# Editing a nanobody against an Azospirillum cupredoxin domain

The starting design was a 112-residue nanobody modelled against a cupredoxin domain-containing protein from Azospirillum. All structures and outcomes here were computed, with binding judged from predicted complexes rather than measured.

Target sequence: MRTLTHGTATLLLALAVLAGSAAPSHAETVVVEQAGKKFSTPELTIRKGDTVTFANKDPITHNVYSQSSGNAFDVKTQKPGESSDVTFSAPGDVDVQCAIHPGMKLRIHVGN

Starting nanobody: EVQLVESGGGLVQAGGSLRLSCVASGIISNGVVLAWYRQPPGNERDWVATIIGDKAIYADSVKGRFTVSRDNAKNTLYLQMNSLEPEDTATYYCWDRKRDIWGQGTLVTVSS

Predicted starting complex, target first:
Amino acid sequence: MRTLTHGTATLLLALAVLAGSAAPSHAETVVVEQAGKKFSTPELTIRKGDTVTFANKDPITHNVYSQSSGNAFDVKTQKPGESSDVTFSAPGDVDVQCAIHPGMKLRIHVGN
Amino acid sequence: EVQLVESGGGLVQAGGSLRLSCVASGIISNGVVLAWYRQPPGNERDWVATIIGDKAIYADSVKGRFTVSRDNAKNTLYLQMNSLEPEDTATYYCWDRKRDIWGQGTLVTVSS
């Protein structure tokens, strides 16, 4: 009979607390489409660090921009079938518009 | 109340150039999104170009031939039109996106 009295068994307990760590979340991606000269929703709620993919599903050119403080951006022209990703890094309300078509508006609420 | 007034239209031969002006009666700053549209005789208004801040986007039909610029000190938006074609014949309007106001238009006729 061999006796195994190695002290190595006591080191394994320190690794039990891996699952509860609040990894601050991976960034989420949400799709918003442009079709019929409208955004697919008039309103969207996301968290800071999330990305919105703006997908042009119309047969005409669109644009997506905002001048809201802390989250200003302009994707320039989006030709039919093009998509543009925008990451929102600051909490707050963001007014998103098309610079080509009157009435195309989307409000994004960016939480913490 | 802000008003927009276009000028500089006229008759020009194909291959020629014109510069249009749009003068605002109120303050224009870099935060103001301004655009040019055109309405060919008997047709709907078509988008030509938009300026957002100091950057511009263009319809494919005019890209490389037309240039939009602004002079905020003069409250003026410009459209430089080069290599004009008969298909460019239209009444040209300027538009203030935020205020949703239009000028009265200036007629451009391009003869062959």
């Amino acid at each position: 009979m061999r006796t195994l009295t190695h002290g190595t068994a006591t080191l394994l307990l320190a690794l039990a607390v891996l699952a509860g760590s609040a990894a601050p979340s991976h960034a989420e991606t949400v799709v918003v489409e442009q079709a019929g000269k409208k955004f697919s929703t008039p309103e969207l709620t996301i968290r800071k660090g999330d990305t919105v993919t703006f997908a042009n599903k119309d047969p005409i050119t669109h644009n997506v921009y905002s001048q809201s403080s802390g989250n200003a951006f302009d994707v320039k022209t989006q030709k039919p079938g093009e998509s543009s990703d925008v990451t929102f890094s600051a909490p707050g309300d963001v007014d998103v518009q098309c610079a080509i078509h009157p009435g195309m508006k989307l409000r994004i609420h960016v939480g913490n | 109340e802000v008003q927009l007034v276009e000028s500089g239209g006229g008759l020009v031969q194909a291959g020629g150039s014109l510069r249009l002006s749009c003068v605002a009666s109120g303050i224009i700053s870099n935060g103001v999104v301004l655009a040019w549209y055109r309405q060919p005789p008997g047709n709907e208004r078509d988008w030509v170009a938009t300026i957002i801040g100091d950057k511009a986007i263009y319809a494919d039909s005019v890209k490389g031939r037309f240039t939009v610029s602004r002079d905020n000190a003069k409250n003026t938006l410009y459209l430089q039109m080069n290599s004009l074609e008969p298909e460019d014949t239209a009444t040209y309007y300027c538009w203030d996106r935020k205020r949703d106001i239009w000028g009265q238009g200036t007629l451009v006729t391009v003869s062959s």

Residues are numbered sequentially along each chain, not by an antibody scheme.

The nanobody sat against a surface made mostly of loops. Its Y37, W47, T50 and W95 gathered around the target's A99, I100 and P102, while its V33, I52 and R97 surrounded the target's Y65. Nanobody I57 lay against the target's N63, K76 and T77, D60 formed a salt bridge with the target's K79, and the G31 backbone hydrogen-bonded to the target's Q67.

## 1. R97Q

R97Q, in CDR3, outperformed the starting design in silico. The arginine had lain against the target's Y65 and Q97 and hydrogen-bonded to the target backbone at C98 and M104. Glutamine traded these contacts for a hydrogen bond to Y65, and the nanobody's K98 gained one to the target's Q67. A shorter, neutral polar group probably fitted better beside the tyrosine. The edit was kept.

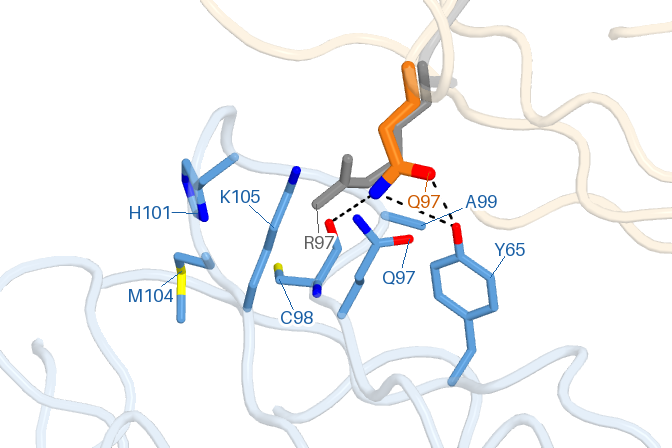
R97Q is shown with the old side chain in gray, the new one in orange, and target residues including Y65, Q97, C98 and M104 in blue. Only one of the repeated predictions is pictured each time, with dashes for its possible hydrogen bonds; the text follows the consensus of the predictions, so the two can differ.

## 2. I52L

With I52L in CDR2, the variant ranked lower than the best design so far. Isoleucine had touched the target's Y65 and A99. Leucine kept Y65 but met Q67 and D74 instead of A99, and the nanobody's K98 lost its bond to Q67. The two side chains are equal in size, so the different branching probably steered leucine away from the nonpolar alanine and toward polar neighbors.

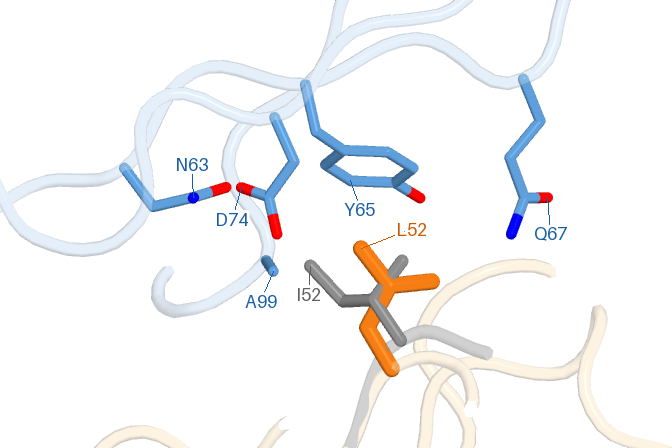
I52L is shown with target residues Y65, Q67, D74 and A99.

## 3. K55T

The calculation favored K55T, also in CDR2. The lysine had made no lasting contact and, in the starting model, lay near the target's like-charged K76. Threonine settled against K76, plausibly replacing some repulsion with a useful contact. It joined R97Q in the best design so far.

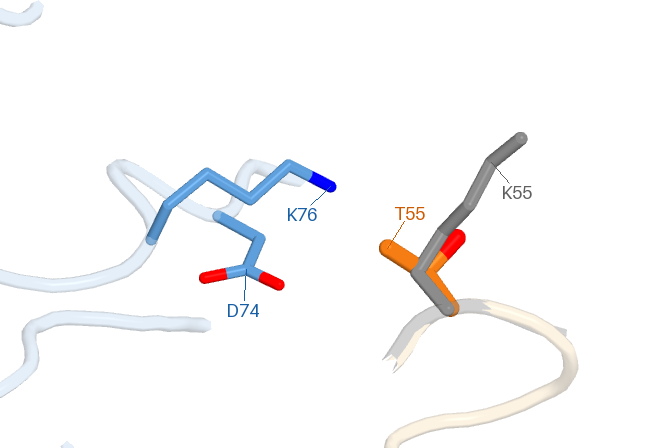
K55T is shown with target residues D74 and K76.

## 4. T50I

T50I, in CDR2, underperformed in silico. Threonine had both touched the target's A99 and hydrogen-bonded to its backbone. Isoleucine reached A99 and I100, but had no hydroxyl for that bond. The nanobody's W95 also lost contact with target I100, and the bond between nanobody Q97 and target Q97 disappeared. Extra nonpolar surface apparently did not repay these losses.

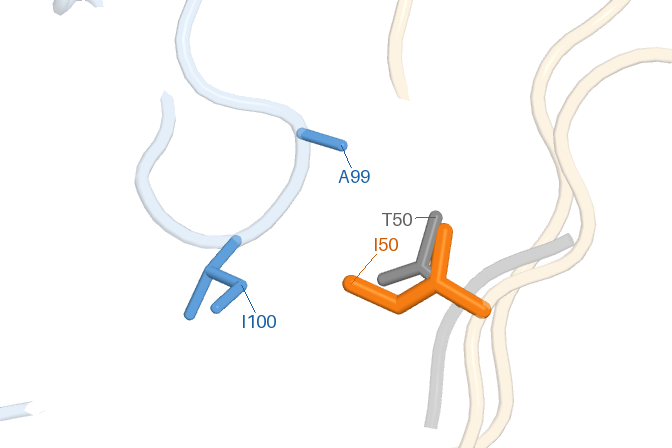
T50I is shown with target residues A99 and I100.

## 5. I52Y

I52Y ranked far below the best design so far. Tyrosine hydrogen-bonded to the target's N63 and D74 and touched D74 and A99, but gave up isoleucine's contact with Y65. Although the nanobody's V33 now reached A99, its I57 came away from target N63 and K76, and its K98 from target Q67. The large ring seems to have made its new bonds at the expense of the surrounding fit.

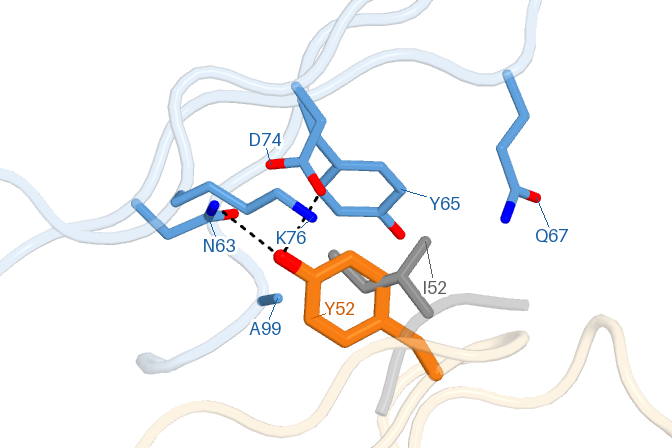
I52Y is shown with target residues N63, Y65, D74, K76 and A99.

## 6. V33L

The calculation strongly disfavored V33L in CDR1. Valine had rested against the target's Y65, whereas the leucine variant could not be placed reliably on the target. There may be no room for a longer side chain, though without a dependable model that remains a guess.

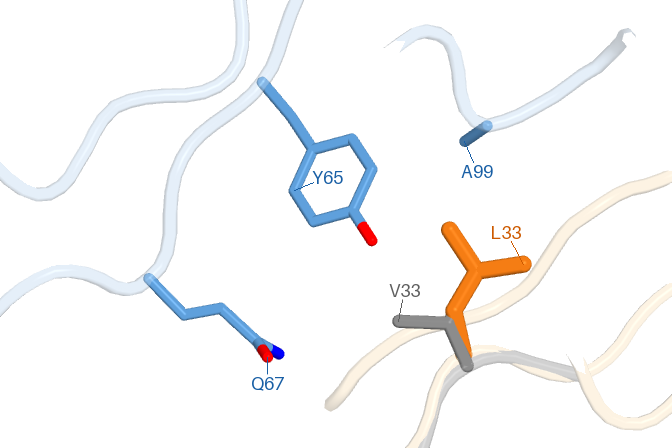
V33L is laid onto the earlier design's pose, with target residues Y65, Q67 and A99.

## 7. G31N

G31N, in CDR1, left the ranking essentially unchanged. By this stage the glycine only grazed the target's Q67, and asparagine did the same. The added amide found no firm partner and was not carried forward.

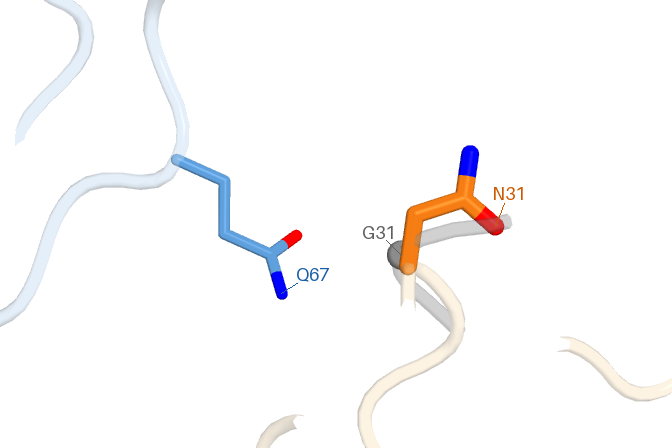
G31N is shown with target residue Q67.

## 8. Y58F

The CDR2 edit Y58F performed about as well in silico as the best design so far. Both rings made only glancing contact with the target's T77, suggesting that the hydroxyl mattered little to the interface. Tyrosine stayed.

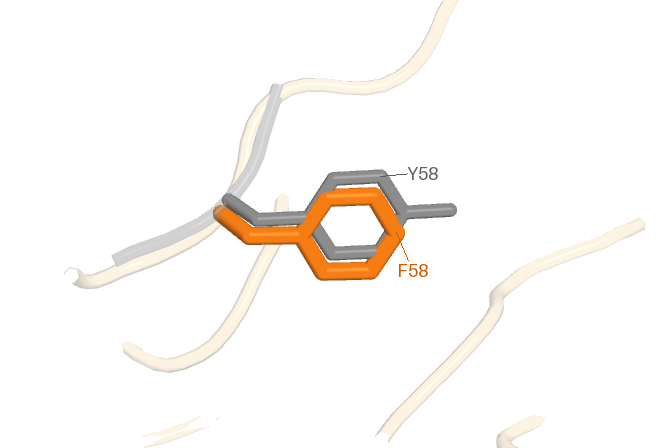
Y58F is shown with no target residue close enough to be drawn.

## 9. D100T

D100T, in CDR3, ranked lower. The aspartate had only brushed the target's P102, and threonine made no consistent contact. The nanobody's Y37 gained a contact with P102, but its I52 lost target A99, and its I57 and W95 lost target I100. The aspartate's own contact does not explain this result; it may have helped position the loop.

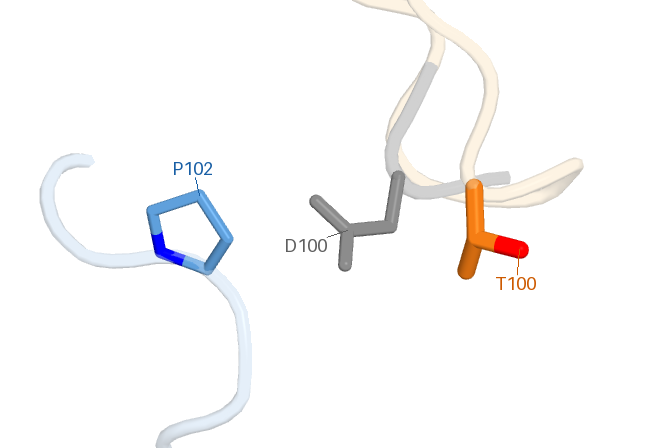
D100T is shown with target residue P102.

## 10. T50N

T50N underperformed by a wide margin in silico. Threonine had supplied a backbone hydrogen bond and close contact at the target's A99, while asparagine yielded no trustworthy arrangement of the complex. Taken with T50I, this suggested that neither branching nor polarity was enough alone, and that the site suited threonine's compact combination of the two.

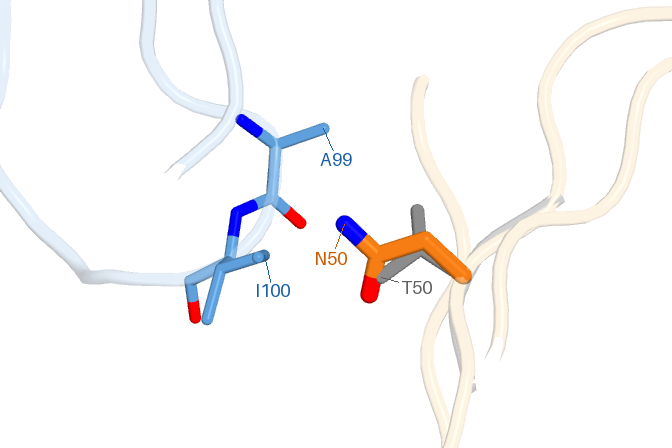
T50N is laid onto the earlier design's pose, with target residues A99 and I100.

## 11. Q97N

Q97N, in the nanobody's CDR3, was favored by the calculation. Like the glutamine before it, asparagine lay against the target's Y65 and hydrogen-bonded to the target's Y65 and Q97. It also bonded to the backbone of target C98, while the nanobody's K98 came to rest against Y65. Shortening the side chain by one carbon probably placed the amide better among these partners. The best design so far now carried T55 and N97.

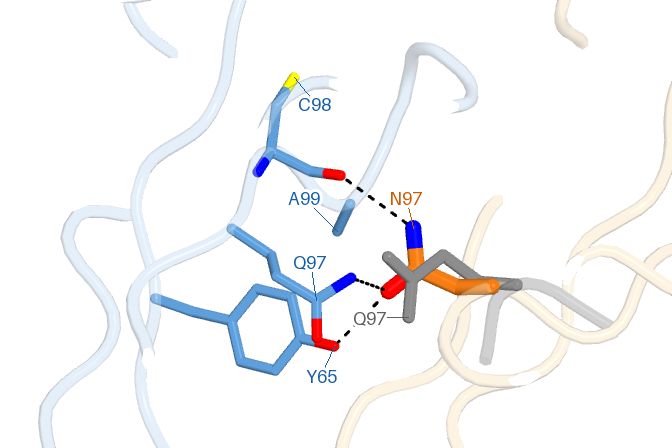
The nanobody edit Q97N is shown with target residues Y65, Q97, C98 and A99.

## 12. K98D

K98D, in CDR3, ranked much lower. Lysine had lain along the target's Y65 and hydrogen-bonded to its Q67, and aspartate kept neither contact. The nanobody's N30 backbone also lost its bond to Q67, and its W95 parted from target I100 and H101. Aspartate was probably too short to replace lysine, although the charge reversal may also have contributed.

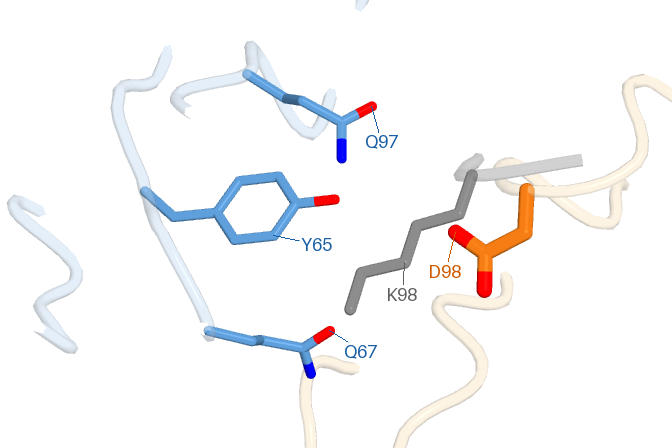
K98D is shown with target residues Y65, Q67 and Q97.

## 13. G53D

The calculation had no real preference for or against G53D in CDR2. Glycine had scarcely met the target's Q67, whereas aspartate hydrogen-bonded to it. However, the nanobody's N30 lost its backbone bond to that same glutamine, and its K98 left target Y65. The gain and losses appeared to cancel, and glycine was retained.

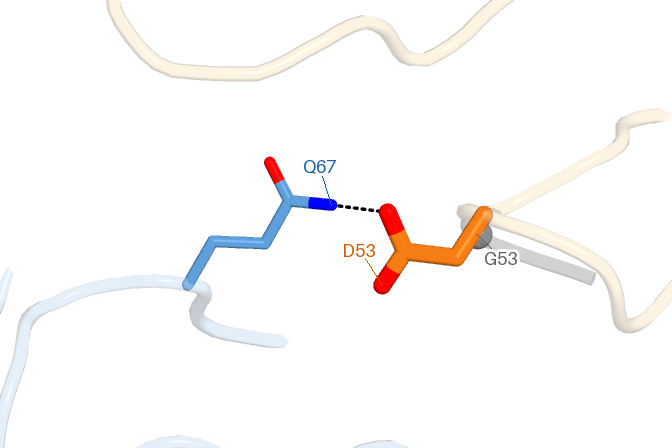
G53D is shown with target residue Q67.

## 14. N97Y

N97Y, in CDR3, fell far down the ranking. Tyrosine touched the target's A99 and hydrogen-bonded to the backbone at A99 and I100, abandoning asparagine's links to target Y65, Q97 and C98. The nanobody's N30 lost target Q67, and its W95 lost target I100 and H101. The ring was probably too bulky for the site the amide had occupied.

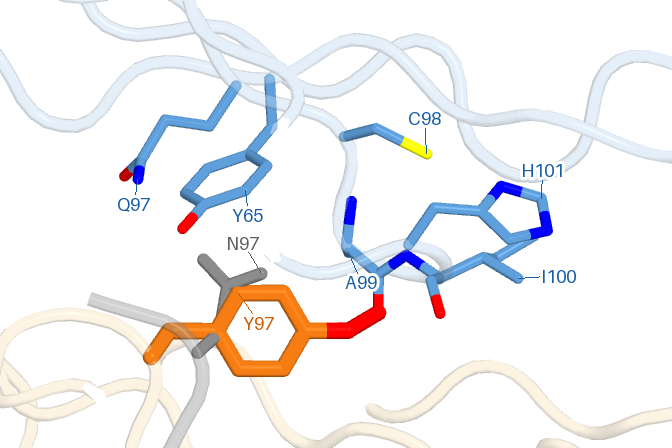
N97Y is shown with target residues Y65, Q97, C98, A99 and I100.

## 15. W95T

W95T, in CDR3, was heavily disfavored by the calculation. Tryptophan had spanned the target's I100, H101 and P102, while threonine held no stable contact. The nanobody's N97 gained a bond to the target's A99 backbone but lost the one to target Q97. A small side chain apparently could not replace the broad indole surface against this loop.

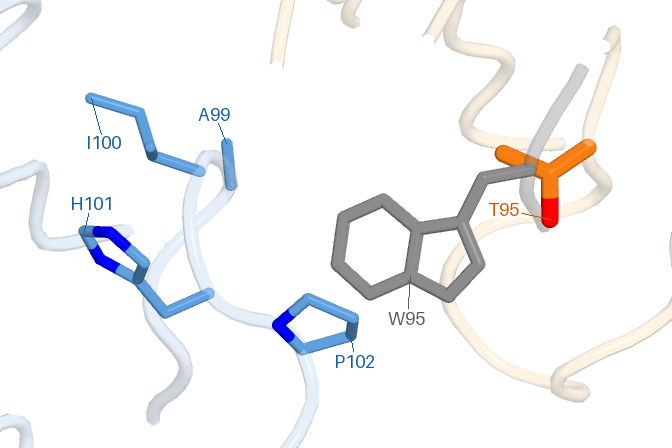
W95T is shown with target residues A99, I100, H101 and P102.

## 16. N97M

N97M greatly underperformed the best design so far in silico. Methionine touched only the target's A99, forfeiting asparagine's hydrogen bonds and its contact with target Y65. The nanobody's W95 again lost target I100 and H101, and its T55 switched from resting against target K76 to hydrogen-bonding with it. A largely nonpolar chain seemed poorly suited to this cluster of polar partners.

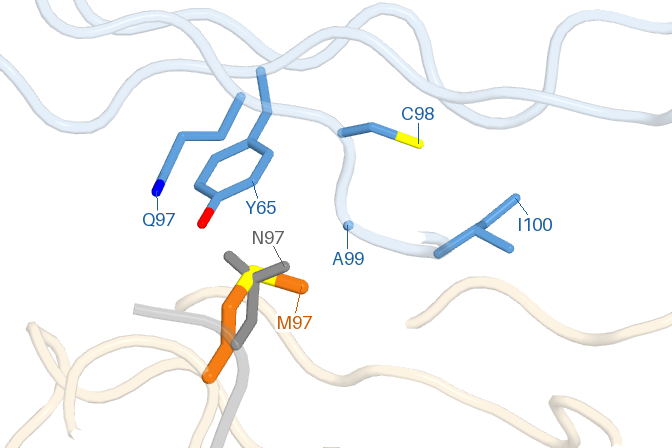
N97M is shown with target residues Y65, Q97, C98, A99 and I100.

## The final design

The best design overall was variant 11, which differed from the start by K55T+R97N, with position 97 reached by way of glutamine. It ranked far higher than the starting design, and its interface was predicted with confidence.

Final nanobody: EVQLVESGGGLVQAGGSLRLSCVASGIISNGVVLAWYRQPPGNERDWVATIIGDTAIYADSVKGRFTVSRDNAKNTLYLQMNSLEPEDTATYYCWDNKRDIWGQGTLVTVSS

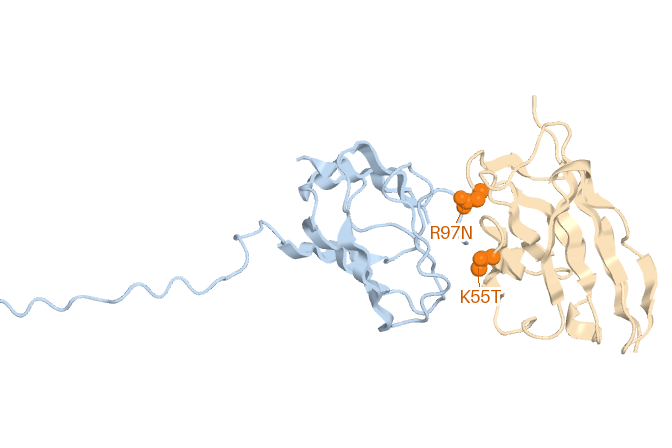
The whole final complex is shown with the target in pale blue, the nanobody in pale orange, and the side chains that differ from the start as orange spheres.

## What this target wants from a binder

Around the target's Y65, the predictions favor a close fit: compact, branched V33 and I52 on the nanobody, and its long K98 reaching on to target Q67. At nanobody position 97 they favor a short, neutral amide that can bond to target Y65, Q97 and the C98 backbone. Asparagine led glutamine, which led arginine, while tyrosine and methionine fell far behind asparagine.

For the target's A99 to P102 loop, they favor the nanobody's broad W95 and the small hydroxyl-bearing T50. Opposite target K76, they prefer neutral T55 to lysine. Nanobody Y37, W47, I57 and D60 also supported the modelled interface but were never varied, and the edits at 31, 53 and 58 made little difference.

The predictions argue against enlarging or reshaping nanobody positions 33, 50 and 52, shrinking W95, making K98 acidic, or assuming that the peripheral D100 is expendable. New hydrogen bonds were favored when the surrounding contacts survived, and were no guarantee of better predicted binding when those contacts were lost.